The target is a MIP18 family-like domain-containing protein from the Parcubacteria group, possibly a single domain of it. Its site is a mostly helical surface with hydrophobic and polar patches, bordered by loops. The binder is a nanobody, and both chains are numbered sequentially, without an antibody numbering scheme.

Target: MLQLSDLLSRFKGISNTEKIKKEVAGQEITTIIGVPVTYQQIAISKNTLILKVQPIIKSEVMLKKEELLQKIKNIPGLEHITSIQ

Starting nanobody: QVQLVESGGGLVQAGGSLRLSCAASGYTFSILIMGWYRQAPGKERELVAGIFISGGSTYYADSVKGRFTISRDNAKNTVYLQMNSLKPEDTAVYYCAAYLVGGKYFAYWGQGTQVTVSS

Backbone model:
Amino acid sequence: MLQLSDLLSRFKGISNTEKIKKEVAGQEITTIIGVPVTYQQIAISKNTLILKVQPIIKSEVMLKKEELLQKIKNIPGLEHITSIQ
Amino acid sequence: QVQLVESGGGLVQAGGSLRLSCAASGYTFSILIMGWYRQAPGKERELVAGIFISGGSTYYADSVKGRFTISRDNAKNTVYLQMNSLKPEDTAVYYCAAYLVGGKYFAYWGQGTQVTVSS
């Protein structure tokens, strides 16, 4: 059976890029918030995950920020993320 | 929970084509990746192809690159495996599998569909 880190390494030959990290982060956010957030709506700047979403969605994200950060830190390559804006 | 239903398997001559489908139902909102595994008699299951549901990034095993194409229809929660230029060594039971975000392993599996490639 493949764990997430092993599975992601299989994708690295095509892309081990920020796109893969954003796809995983986007799905974590989608699952918790209940509204689709795509990889195109996510930017990563240093330790910050920046969401390009409508204000009402961002308000919901900030209410659940601690839960989201815990999930995002478990993503291989995003362990350093400490903030969402 | 998630349920996966495969279809499209069968008997085909070498050089032929088949298209496998896998429809997901239930709590599909958490699906991160869908993939196709295959298992030939006496061999371990191997990951053949995978696709990220949201962004569409794909993976293919070396043995199928250029011949197989995985695709998705998110409106139908369905993934497809287009198998071209089939070889006898592609003969196997093909399983659809779903990896949920936050999970440790592929958590959900279909019942499998037989693909038999005759020479």
């Amino acid at each position: 059976m493949l764990q997430l880190s092993d599975l992601l390494s299989r994708f690295k030959g095509i892309s081990n890029t920020e796109k893969i990290k954003k796809e995983v982060a986007g799905q974590e956010i989608t699952t918790i918030i209940g509204v689709p957030v795509t990889y195109q709506q996510i930017a990563i700047s240093k330790n910050t995950l920046i969401l390009k979403v409508q204000p009402i969605i961002k308000s919901e994200v900030m209410l659940k920020k601690e839960e989201l950060l815990q999930k995002i830190k478990n993503i291989p390559g995003l362990e350093h993320i400490t903030s969402i804006q | 929970q998630v349920q996966l239903v495969e279809s499209g398997g069968g008997l085909v001559q070498a050089g032929g084509s088949l298209r496998l489908s896998c429809a997901a139902s239930g709590y599909t909102f958490s699906i991160l990746i869908m993939g196709w595994y295959r298992q030939a008699p006496g061999k371990e299951r191997e990951l053949v192809a995978g696709i990220f549901i949201s962004g569409g990034s794909t993976y293919y095993a070396d043995s199928v690159k250029g011949r197989f194409t995985i695709s998705r229809d998110n409106a139908k929660n369905t993934v497809y495996l287009q198998m071209n230029s089939l070889k006898p060594e592609d003969t196997a039971v093909y399983y659809c599998a779903a990896y949920l975000v936050g999970g440790k392993y592929f958590a959900y599996w279909g019942q499998g569909t037989q693909v038999t490639v005759s020479s």

Nothing here is measured: all structures and effects on binding come from a model.

Predicted binding after the first step, p.Gly55Ser, p.Tyr99Leu, p.Lys104Pro and p.Tyr105Asp, is much weaker than at the start. The swaps remove aromatic rings lying against the target's Leu7 and Gln3, and proline constrains CDR3. The model cannot place the variant reliably, so the cause stays open.

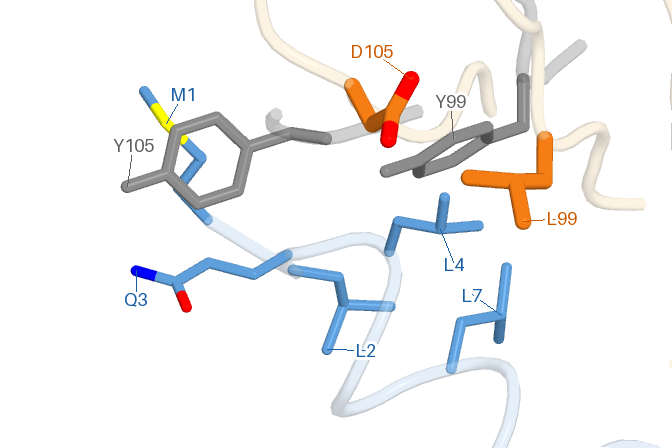
Swaps p.Tyr99Leu and p.Tyr105Asp near the target's Gln3 and Leu7, with old side chains gray, new ones orange and target residues blue. Here and below, any dashes link polar atoms that lie close in one sampled model; a bond that most other predictions lack is treated as absent in the text.

When p.Ser57Gln and p.Tyr105Asp are introduced, the modelled complex is far weaker, with no dependable geometry. The binder's Ser57 hydrogen-bonds to the target's Glu23, which longer glutamine may fail to do, and the ring at 105 is again lost.

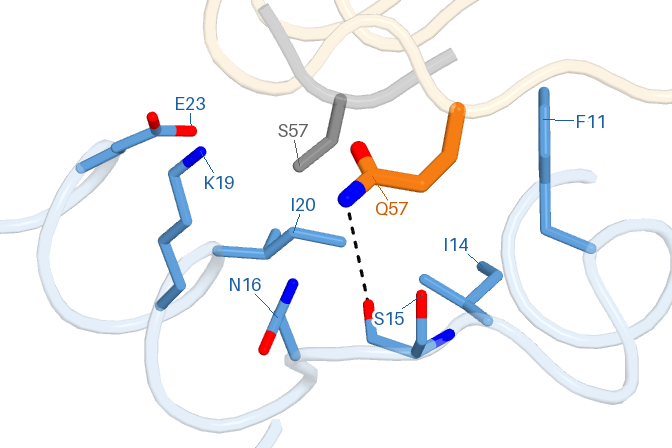
Swap p.Ser57Gln near the target's Lys19 and Glu23.

The pair p.Gly55Glu and p.Ser57Asn, compared with the starting design, produces much looser predicted binding. Both original residues hydrogen-bond to the target's Glu23, so a new carboxylate there may be repelled, though the variant's placement is too uncertain to tell.

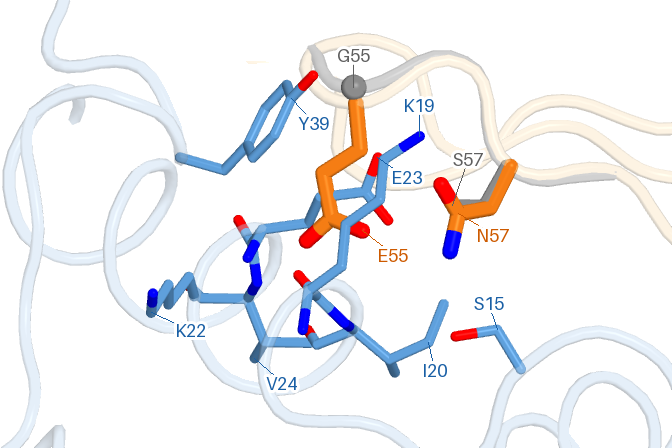
Swaps p.Gly55Glu and p.Ser57Asn, overlaid on the earlier pose, near the target's Lys19 and Glu23.

Combining p.Phe29Thr, p.Gly50Leu, p.Ser54His and p.Tyr59Leu greatly weakens predicted binding. The binder gives up rings that cover the target's Thr30, Thr31, Arg10 and Phe11, while two small residues grow. No clear arrangement emerges to separate these effects.

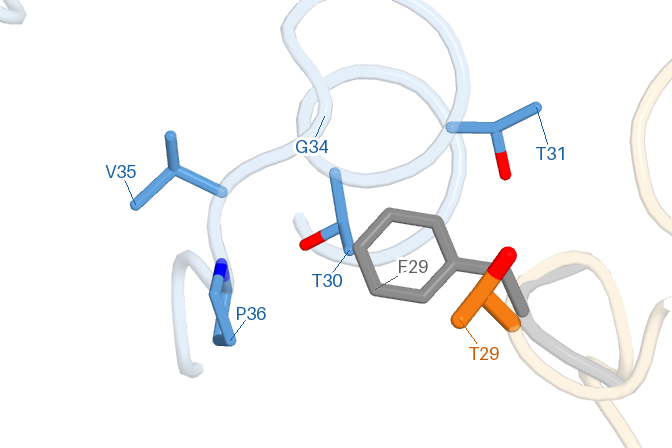
Swap p.Phe29Thr, overlaid on the earlier pose, near the target's Thr30, Thr31 and Val35.

Predicted binding after p.Ser30His and p.Ser54Asn is much stronger. Both serines only graze the target. His30 now rests on the target's Thr31, while Asn54 packs against its Glu23 and Thr38 and hydrogen-bonds to Gln27 and the backbone of Val37 and Tyr39. An amide both donates and accepts hydrogen bonds, which plausibly suits this polar patch. The binder's Ile31 also gains a backbone bond to the target's Gln27. Both swaps carry forward.

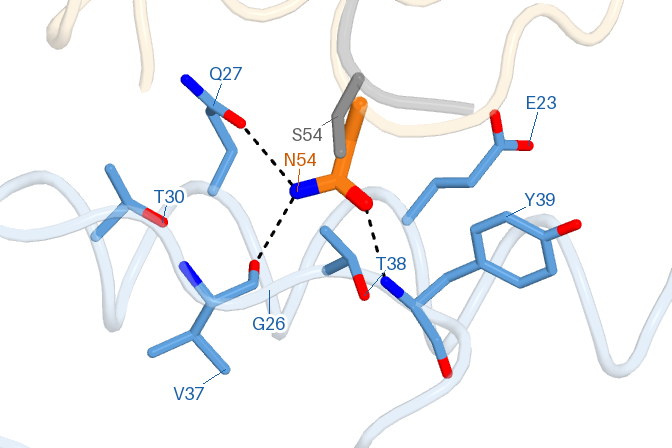
Swap p.Ser54Asn among the target's Gln27, Val37, Thr38 and Tyr39.

When p.Phe29Gln, p.Asn54Arg, p.Gly55Met and p.Ser57Val are added, the modelled complex is tighter. Arg54 gives up some of asparagine's hydrogen bonds, but forms a salt bridge with the target's Glu23 and bonds to Thr30 and the Val37 backbone. Met55 trades glycine's backbone bonds for packing on the target's Lys19, Ile20, Glu23 and Tyr39. In CDR3, Gly102 gains backbone bonds to the target's Glu28 and Lys71.

These gains apparently outweigh the packing lost at binder position 29 and the bonds to Glu23 lost at 56 and 57. All four swaps carry forward as the best design so far.

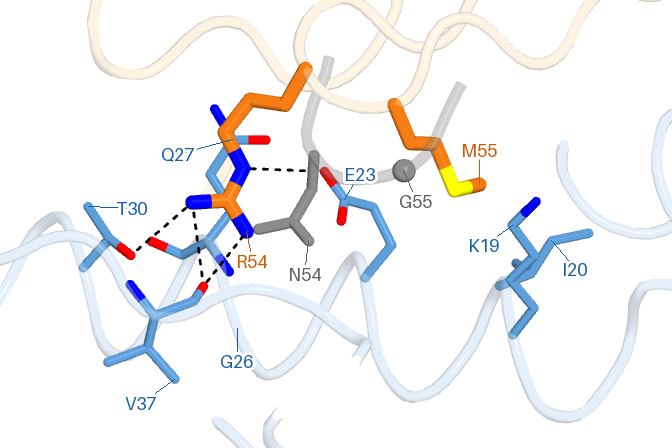
Swaps p.Asn54Arg and p.Gly55Met near the target's Lys19, Ile20, Glu23 and Thr30.

The pair p.Leu32Phe and p.Tyr105Phe, compared with the best design so far, produces far looser predicted binding and no trustworthy structure. Phenylalanine may crowd the target's Val24 and Gln27, where leucine fits. At 105 it lacks a hydroxyl, the likely source of tyrosine's hydrogen bond to the target's Glu28.

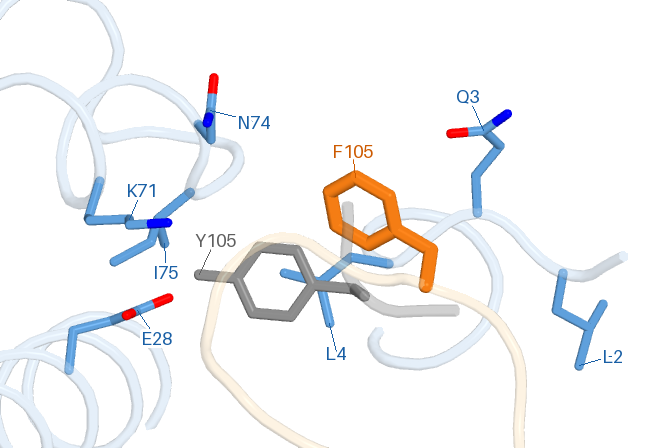
Swap p.Tyr105Phe near the target's Leu4 and Glu28.

Making p.His30Ser, p.Phe52Leu, p.Arg54Ser and p.Met55Ser sharply weakens predicted binding, leaving the nanobody's position unresolved. Every side chain shrinks, probably sacrificing the salt bridge and much of Phe52's cover of the target's Leu8, Phe11 and Ile20.

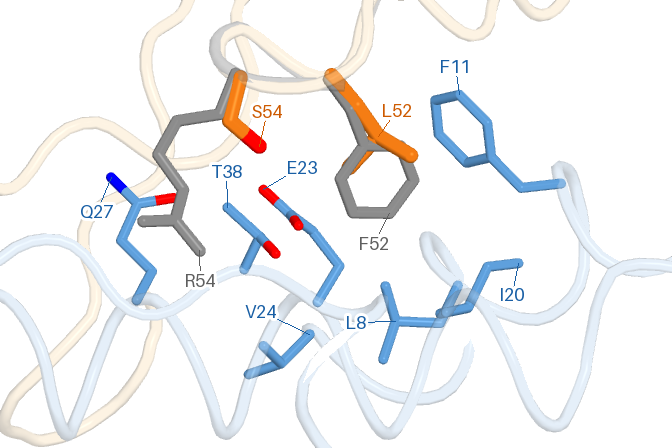
Swaps p.Arg54Ser and p.Phe52Leu, overlaid on the earlier pose, near the target's Phe11, Ile20 and Glu23.

Predicted binding after p.Ile31Tyr, p.Ile33Met, p.Thr58Ile and p.Tyr59Glu is much weaker. Tyr31 keeps its backbone bond to the target's Gln27, but Met33 loses the target's Phe11 and Ile58 makes no lasting contact. Glu59 still touches Phe11 yet loses tyrosine's packing and hydrogen bond with the target's Arg10. An opposite charge nearby does not guarantee a salt bridge.

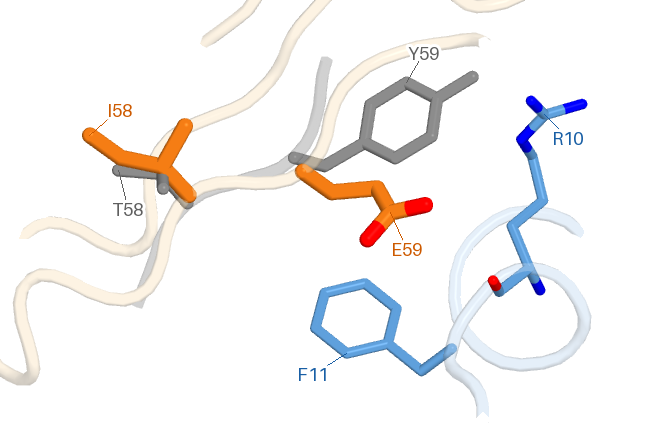
Swaps p.Tyr59Glu and p.Thr58Ile near the target's Arg10 and Phe11.

When p.Arg54Ser and p.Met55Ser are introduced, the modelled complex is far weaker. Both serines hydrogen-bond to the target's Glu23, but the salt bridge, the bonds to its Thr30 and Val37, and packing on its Ile20 disappear, as do the bonds from the binder's Gly102. Short polar residues seem a poor exchange for this long pair.

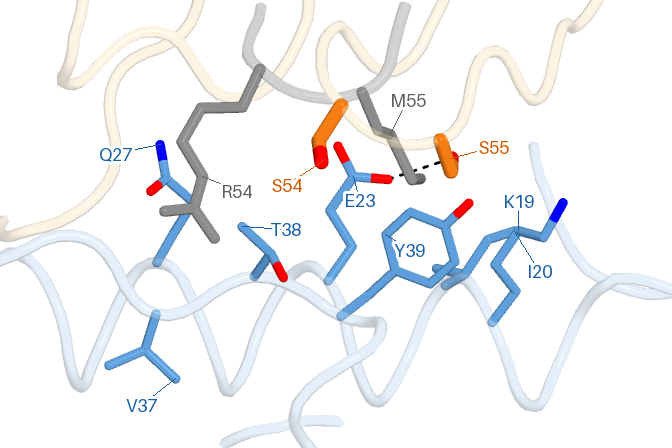
Swaps p.Arg54Ser and p.Met55Ser near the target's Ile20, Glu23 and Val37.

The set p.His30Ser, p.Arg54Ser, p.Val57Ser and p.Tyr99Gly produces much looser predicted binding than the best design so far. Val57 has little contact to lose, but the other swaps remove side chains engaging the target's Thr31, Glu23 and Leu7. No convincing complex results.

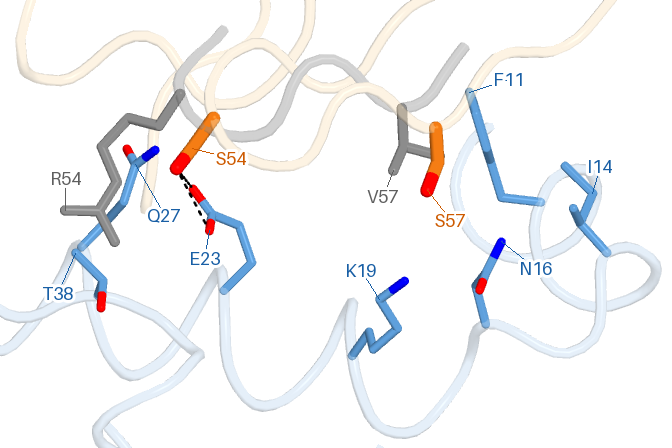
Swaps p.Arg54Ser and p.Val57Ser near the target's Phe11, Lys19 and Glu23.

Together, p.Leu32Tyr, p.Gly50Arg, p.Phe52Asp and p.Tyr59Thr greatly weaken predicted binding. Charges arrive beside the target's Phe11, where burying them would be costly, and both rings that contact it go. With the pose uncertain, this explanation is tentative.

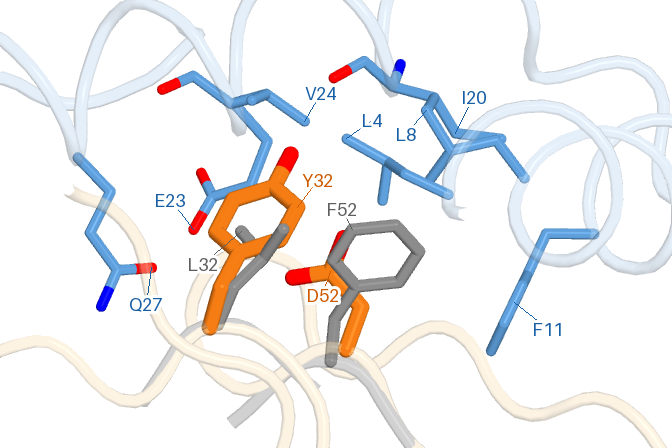
Swaps p.Leu32Tyr and p.Phe52Asp, overlaid on the earlier pose, near the target's Phe11, Ile20 and Val24.

Predicted binding after p.Phe52Leu, p.Val57Ala, p.Val101Ile and p.Ala107Asp is weaker. Leu52 holds only the target's Phe11, losing Leu8, Ile20 and Glu23, which suggests that this patch needs a broad ring. Ala57 remains marginal, while Ile101 loses the target's Thr31 and Asp107 its Met1.

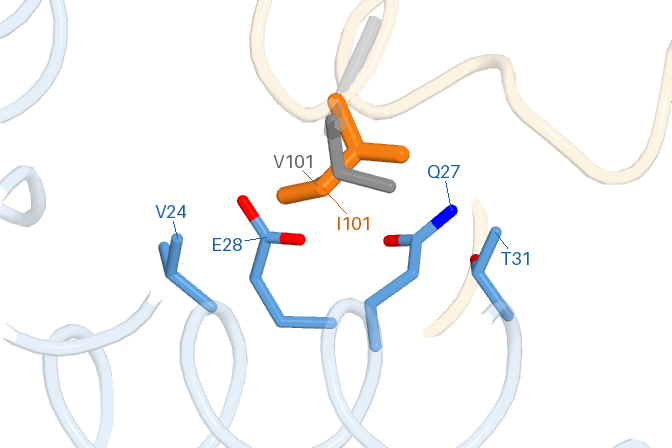
Swap p.Val101Ile near the target's Gln27, Glu28 and Thr31.

When p.Ile31Ser, p.Arg54His, p.Thr58Asp and p.Tyr105Asp are introduced, the modelled complex is much weaker and poorly defined. Histidine, shorter and mostly neutral, is unlikely to replace arginine's salt bridge, and Asp105 may be repelled by the target's Glu28.

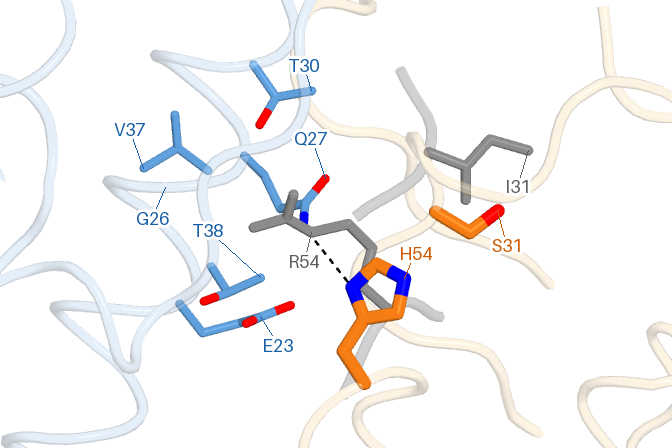
Swaps p.Arg54His and p.Ile31Ser near the target's Glu23, Gln27 and Thr30.

The pair p.His30Ser and p.Arg54Ser produces far looser predicted binding than the best design so far, without a settled pose. Restoring the original serines presumably forfeits packing on the target's Thr31 and the polar network around its Glu23, though the two effects cannot be separated.

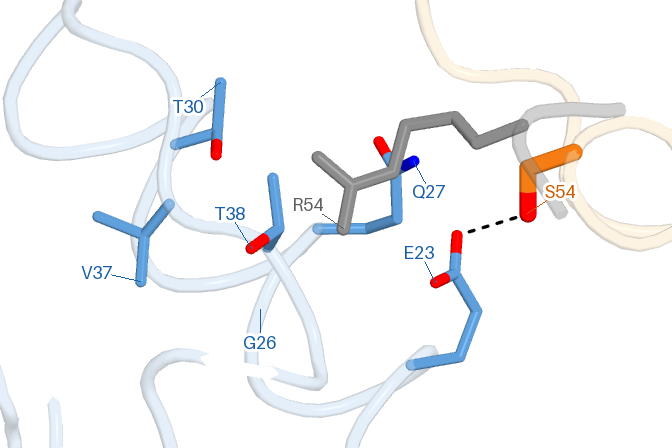
Swap p.Arg54Ser near the target's Glu23, Thr30 and Val37.

Applying p.Gly50Ser, p.Arg54Ser, p.Tyr59Trp and p.Tyr99Asn sharply weakens predicted binding. Besides losing arginine, the binder gives up tyrosines that contact the target's Arg10, Phe11 and Leu7. The model finds no firm placement, so tryptophan's own fit is unknown.

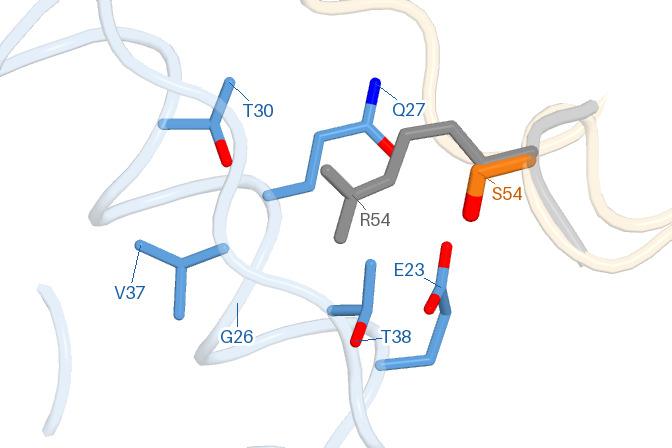
Swap p.Arg54Ser, overlaid on the earlier pose, near the target's Glu23 and Gln27.

Predicted binding after p.Ile33Met and p.Tyr99Phe is weaker. Met33 keeps the target's Leu7 and Phe11, and Phe99 extends from Leu7 to Leu2, Gln3 and Leu4, so local contacts do not explain the result. Elsewhere, the binder's Gln29 and Leu32 lose the target's Gln27, and Phe52 loses its Leu8. The earlier Met33 variant shows the same losses, hinting that methionine shifts the interface.

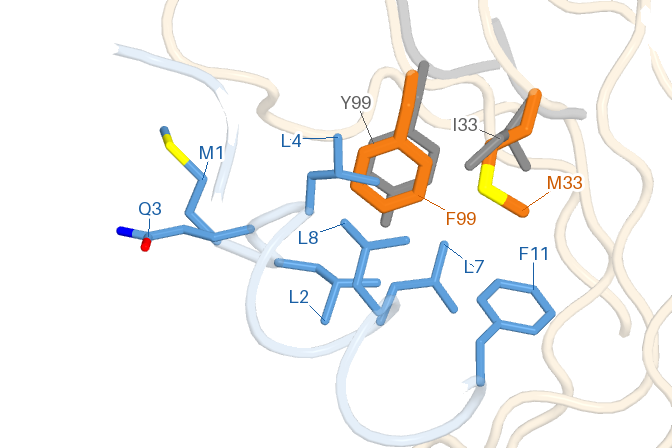
Swaps p.Tyr99Phe and p.Ile33Met near the target's Leu4, Leu7 and Phe11.

The best design overall comes from the sixth step and carries p.Phe29Gln, p.Ser30His, p.Ser54Arg, p.Gly55Met and p.Ser57Val. Its interface is modelled with confidence, and its predicted binding is much stronger than at the start.

Final nanobody: QVQLVESGGGLVQAGGSLRLSCAASGYTQHILIMGWYRQAPGKERELVAGIFIRMGVTYYADSVKGRFTISRDNAKNTVYLQMNSLKPEDTAVYYCAAYLVGGKYFAYWGQGTQVTVSS

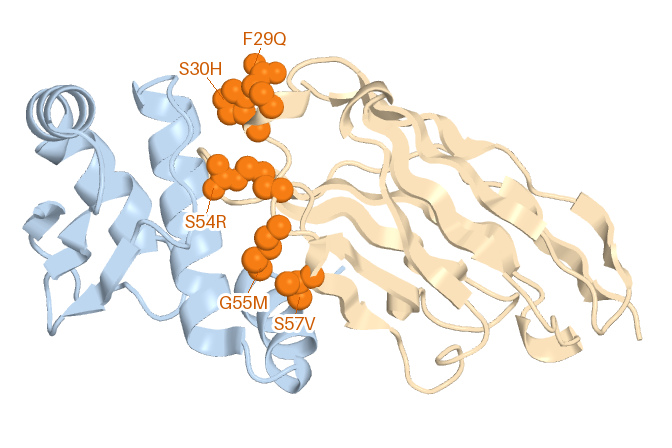
The whole final complex, target pale blue and binder pale orange, with side chains that differ from the start as orange spheres.

The predictions favor hydrophobic cover of the target's Leu7, Leu8, Phe11, Ile20 and Val24, supplied by an aromatic ring at binder position 52, branched side chains at 32 and 33, and Tyr99. Tyrosines at binder positions 59 and 105 combine packing with hydrogen bonds to the target's Arg10 and Glu28. Around the target's Glu23 and neighboring loop, the favored partners are a long hydrogen-bond donor at 54, with arginine in the best design, and a flexible nonpolar chain at 55. The binder's His30 and Val101 cover the target's Thr31, while backbone groups at 29, 31 and 102 bond to its Gln27, Glu28 and Lys71.

The predictions disfavor shrinking binder positions 52, 54 and 55, enlarging 32, putting methionine at 33, and placing acidic residues near the target's Glu23, Glu28 or hydrophobic patch. Since every step combines swaps, each preference for a single position remains an inference.